# A nanobody against an Emticicia A/B barrel protein

The starting design is a 121-residue nanobody (VHH) that has no reliable modelled position on its target, a stress-response A/B barrel domain-containing protein from Emticicia. All structures and changes in binding described here come from computation, not from measurement.

Target sequence: MQHFQIKCVIFVSYYRILFGFKKMSQAQKKSLLRYLMPAMALGMFAFLMVAYGSAYTPPKAQKQRIVCFKFKQGTSAEAIKKHMADFQDLKRQMPEIAAYSAGETFGEDNSKAEYDVMHYLTFRTEAEVEKFRESTQYKAFEKANEANWDKVLVINSEIK

Starting nanobody: DVQLQESGGGSVQAGGSLTLSCTASGLTSNNYPFGWYRQAPGKERELIATINSEGITNYKDSVQGRFIITRDNTGDNTKSTVTLQMNRLKPEDTAVYYCNTYDRDTRTDTWGQGTRVTVSS

Residues are numbered sequentially along each chain, not by an antibody scheme. Mutations are always in the binder.

## Side chains of CDR2 and CDR3

Candidate 1 carries Y59N/D109S, and computed binding goes down. It trades an aromatic ring in CDR2 and a negative charge in CDR3 for small polar groups. Neither it nor the starting design docks convincingly, so contacts cannot explain the drop.

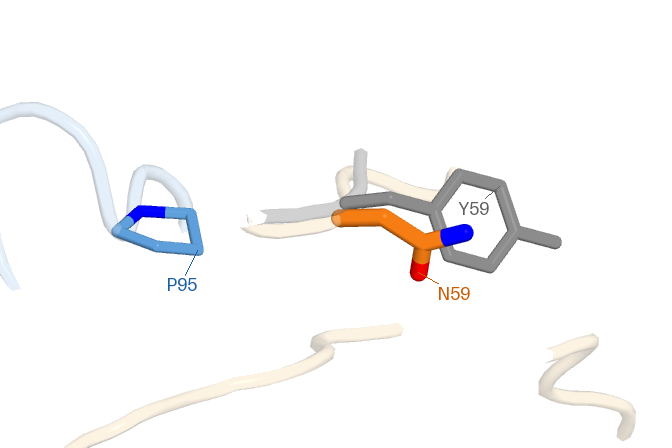
Y59N near target Pro95, with the old side chain in gray, the new one in orange and the target in blue. These views use one predicted model apiece and draw its polar contacts as dashes; the text counts only contacts that most of the models share.

Candidate 2, I56V/D109T, is predicted to impair binding. Binder Ile56 in CDR2 is shortened by a carbon, and Asp109 again loses its charge. The placement stays uncertain.

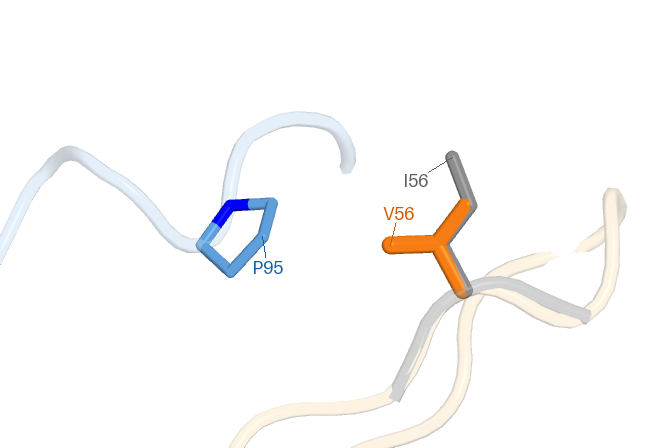
I56V near target Pro95, with the old binder laid onto the new pose.

With Y102F alone, candidate 3 leaves computed binding about level. Removing this CDR3 hydroxyl does not settle the pose, and the mutation is not kept.

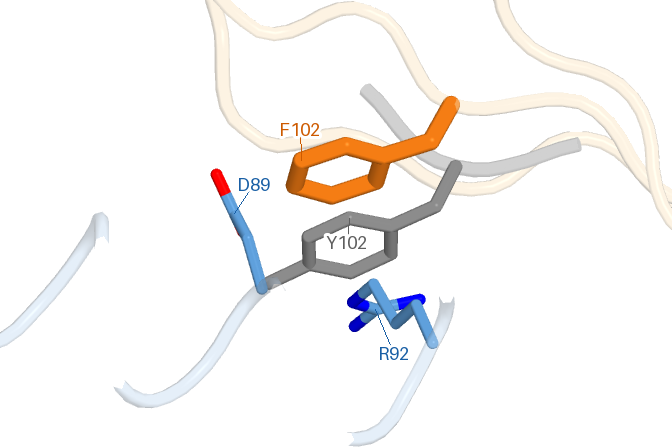
Y102F beside target Asp89 and Arg92.

Computed binding falls for candidate 4, Y102T/D109Q. CDR3 gives up both a ring and a carboxylate, and there is still no dependable interface to interpret.

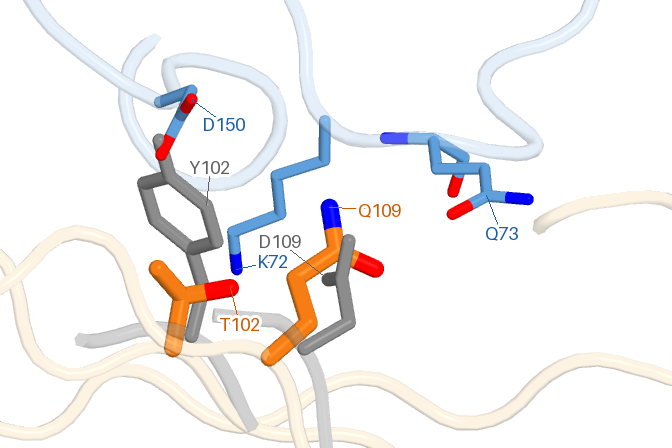
Y102T/D109Q with target Lys72, Gln73 and Asp150, the old binder superimposed on the new pose.

Candidate 5, Y59I/D109A, also lowers computed binding. Nonpolar replacements at these positions leave the docking unresolved, as the polar ones do.

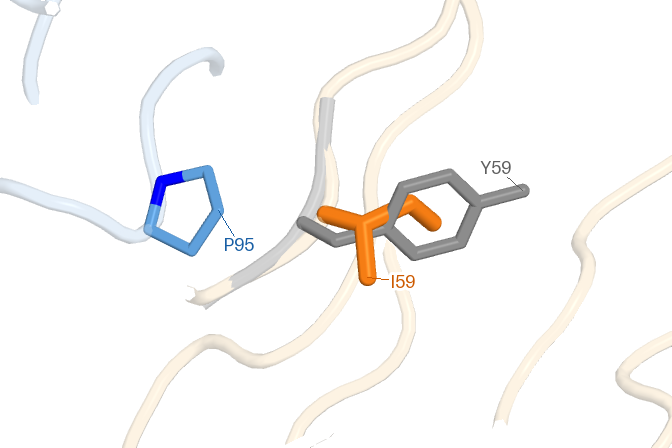
Y59I near target Pro95, with the old binder overlaid on the new pose.

In candidate 6, Y59F/Y102N is predicted to impair binding. The binder keeps a ring at 59 and loses the one at 102, again without a clear pose. The starting nanobody remains the best design so far.

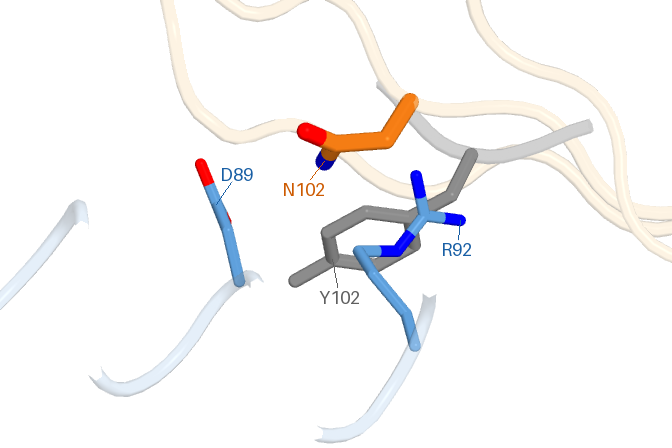
Y102N beside target Asp89 and Arg92.

## CDR1 and its neighbouring loops

Candidate 7 introduces P33F/N58W, and computed binding goes up. A well-defined pose now appears. Binder Phe33 in CDR1 lies against Asp89, Arg92 and Gln93 on a target helix. In CDR2, Trp58 rests on Pro95 in the following target loop and hydrogen-bonds to Glu96.

Aromatic faces suit proline rings and the carbon stems of long polar side chains, so the added surface plausibly anchors the nanobody, though neither mutation can be credited alone. Both are carried forward in the best design so far.

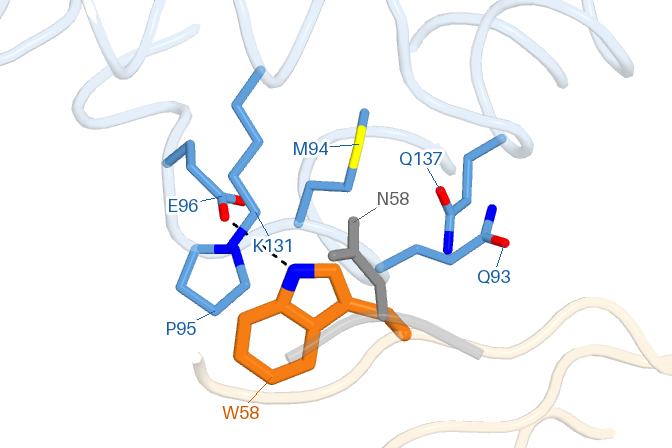
N58W among target Gln93, Met94, Pro95, Glu96, Lys131 and Gln137.

Candidate 8 adds F33Y/N52T, and computed binding drops sharply. Beforehand, binder Phe33 covers the helix while Asn52 in CDR2 lies against target Gln93 and hydrogen-bonds to it. Afterwards, the pose is unreliable. The new hydroxyl at 33 may crowd the helix, or threonine may fail to reach where the amide does.

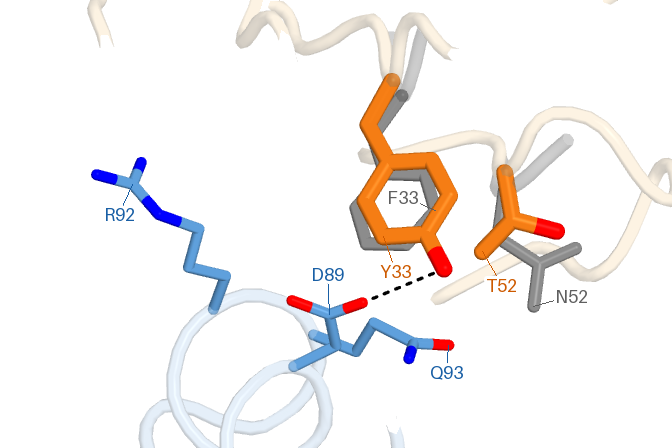
F33Y/N52T facing target Asp89, Arg92 and Gln93.

## CDR2, CDR3 and the target helices

I56Q/R104K, candidate 9, is predicted to impair binding severely. In the best design so far, binder Ile56 sits against target Thr136 and Gln137, on another helical stretch, and Arg104 in CDR3 forms salt bridges with target Asp86 and Asp89. The mutant has no trustworthy placement. Lysine keeps the charge but lacks the broad guanidinium group that can span neighbouring carboxylates, while glutamine makes a nonpolar contact polar. Either could be responsible.

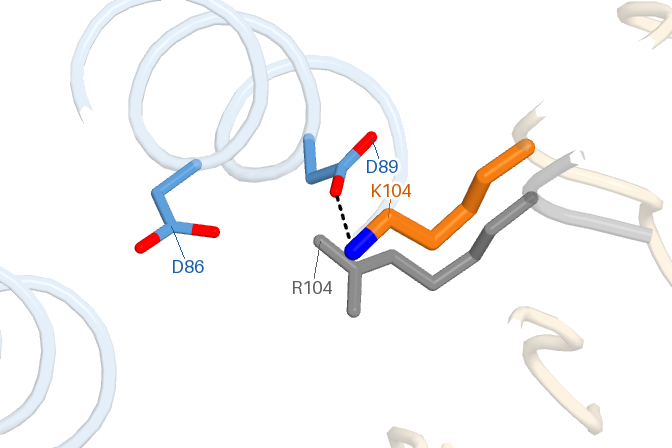
R104K opposite target Asp86 and Asp89.

Candidate 10, Y102R/R107H, sends computed binding far down. Binder Tyr102 lies along target Arg92 and binder Arg107 only grazes target Gln88, but with these CDR3 mutations the docking becomes uncertain. An arginine at 102 might repel Arg92, although the loss of positive charge at 107 may also matter.

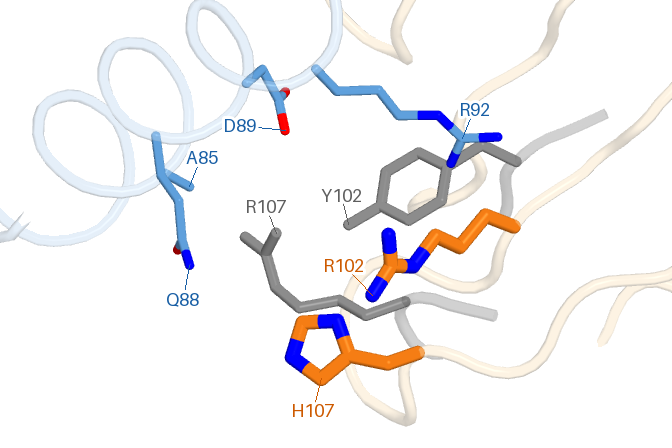
Y102R/R107H with target Ala85, Gln88, Asp89 and Arg92.

Candidate 11 changes only I56T, and the predicted loss of binding is large. Isoleucine's packing against target Thr136 and Gln137 gives way to an unresolved pose. Threonine is similarly branched but smaller and more polar, which suggests that this patch needs nonpolar bulk even though its own residues are polar.

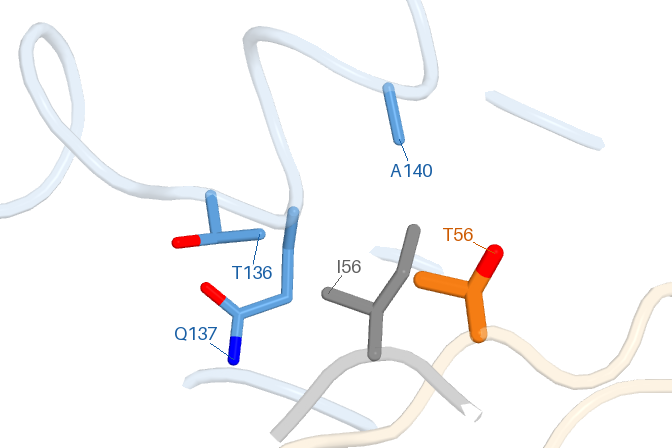
I56T beside target Thr136, Gln137 and Ala140.

Candidate 12, Y59F/Y102F, is predicted to improve binding. Binder Tyr59 brushes target Lys131, whereas Phe59 has no lasting contact with the target. Phe102 lies against target Arg92 just as the tyrosine does, so these contacts do not explain the gain. Y102F alone is neutral in the starting design, but that different background cannot assign the credit here. Both mutations join the best design so far.

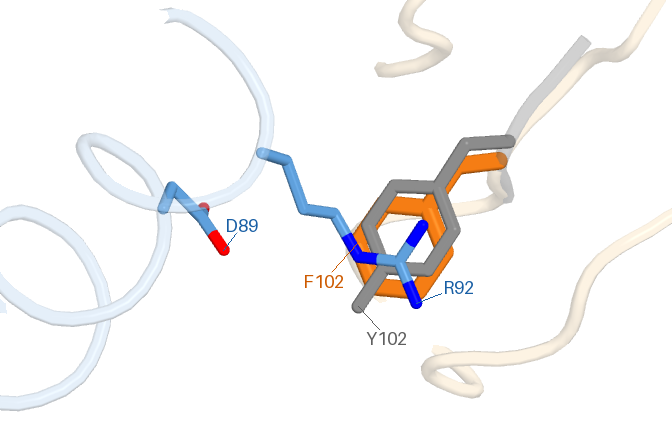
Y102F next to target Asp89 and Arg92.

## Around target Arg92 and Gln93

Computed binding goes down steeply with candidate 13, F33M/D109G. It removes the binder ring covering target Asp89, Arg92 and Gln93, along with the salt bridge from binder Asp109 to Arg92, and no clear pose remains. Flexible methionine may be a poor substitute for a flat ring, and glycine may loosen CDR3 besides deleting the charge.

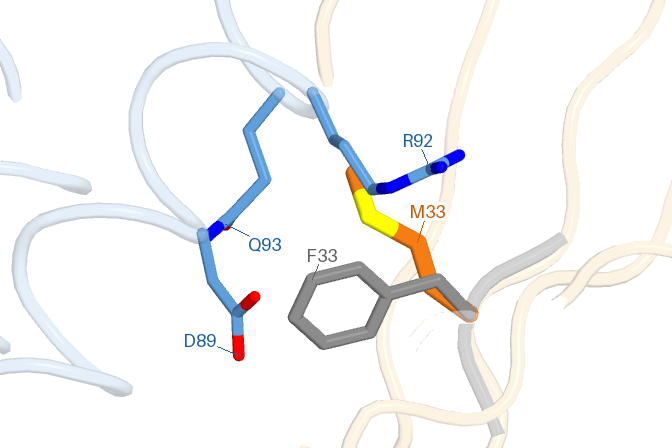
F33M with target Asp89, Arg92 and Gln93, the variant laid onto the earlier design's pose.

Candidate 14 carries T50H, and computed binding goes up markedly. Binder Thr50 in CDR2 scarcely reaches target Arg92 and Gln93, whereas His50 sits against Gln93. The larger, flat imidazole probably fills space that threonine leaves open, while being polar enough to suit a glutamine neighbour. The gain belongs to this single mutation, and the candidate becomes the best design so far.

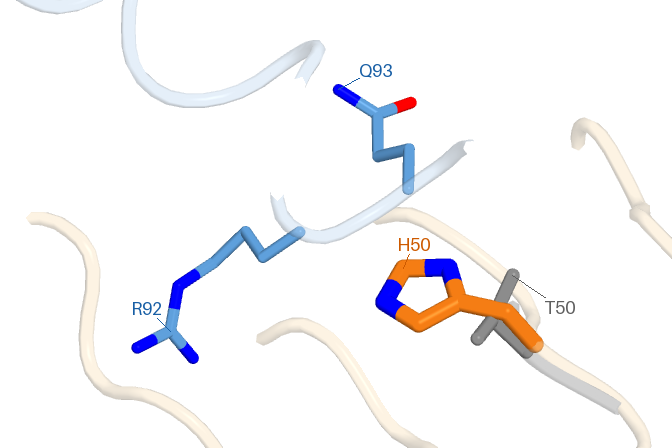
T50H facing target Arg92 and Gln93.

## The target's acidic patch and Pro95 loop

R104P, in candidate 15, is predicted to impair binding greatly. Proline cannot reproduce the salt bridges from binder Arg104 to target Asp86 and Asp89, and the nanobody loses its defined position. Together with candidate 9, this points to a need for arginine's charge and reach, though proline may also distort CDR3.

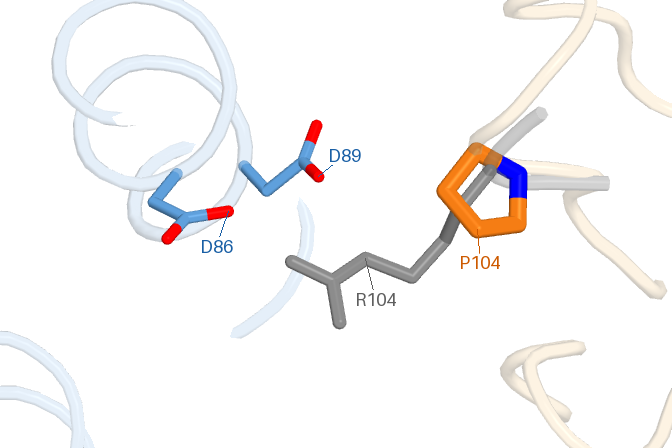
R104P near target Asp86 and Asp89, the variant superimposed on the earlier design's pose.

Candidate 16 restores two starting residues with W58N/F102Y, and computed binding falls a long way. Binder Asn58 still touches target Pro95 and hydrogen-bonds to Glu96, but lacks tryptophan's packing against Met94 and Glu96. Binder Tyr102 stays against target Arg92.

New contacts form elsewhere: binder His50 hydrogen-bonds to the backbone of target Arg92, the backbone of binder Phe59 hydrogen-bonds to target Lys131, and binder Lys60 meets target Pro95. They do not make up the difference. Reduced coverage of the loop is a plausible cause, but the restored hydroxyl at 102 cannot be excluded. Neither reversion is kept.

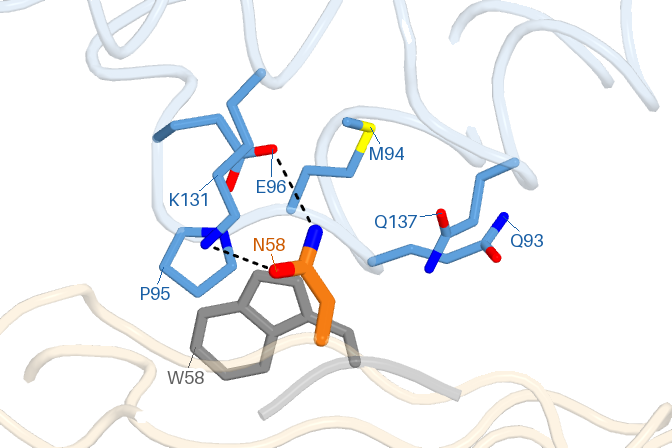
W58N among target Gln93, Met94, Pro95, Glu96, Lys131 and Gln137.

## The whole interface

The best design overall is candidate 14, which carries P33F/T50H/N58W/Y59F/Y102F. Its predicted binding is far better than that of the starting design, and its interface is modelled with confidence.

Final nanobody: DVQLQESGGGSVQAGGSLTLSCTASGLTSNNYFFGWYRQAPGKERELIAHINSEGITWFKDSVQGRFIITRDNTGDNTKSTVTLQMNRLKPEDTAVYYCNTFDRDTRTDTWGQGTRVTVSS

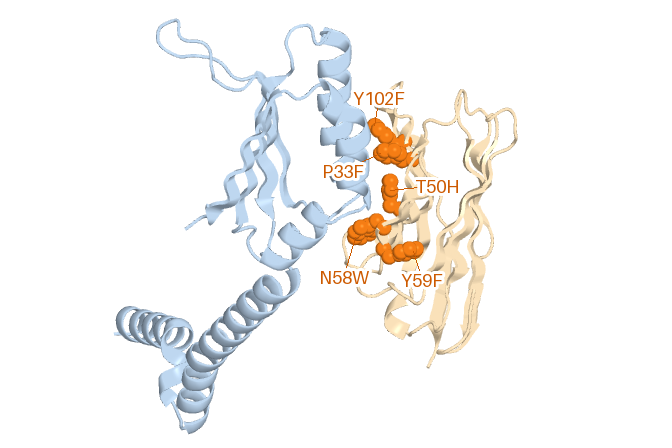
The final complex, with the target in pale blue, the binder in pale orange and the side chains that differ from the start as orange spheres.

The predictions favor a binder that lays rings over the target's helix and adjoining loop: Phe33 across Asp89, Arg92 and Gln93, His50 against Gln93, Phe102 along Arg92, and Trp58 over Met94 to Glu96. Complementary charges accompany them. In the final model, binder Arg104 pairs with target Asp86 and Asp89, binder Arg107 with Asp89, and binder Asp109 with Arg92.

CDR2 also supplies the Asn52 amide for target Gln93, nonpolar Ile56 for target Thr136 and Gln137, and a backbone hydrogen bond from Thr57 to Gln137. Framework residues Leu47 and Asp61, neither of them varied, add packing against target Pro95 and a salt bridge with target Lys131, respectively.

The clearest things to avoid are threonine at binder position 56 and proline at 104, each predicted to be very costly on its own. Paired mutations argue more tentatively against shrinking Trp58, replacing Phe33 or Asn52, losing the ring at 102, or removing the charge at 109. Similar chemistry is no guarantee at these positions, where the predictions appear to favor a particular shape and reach as well.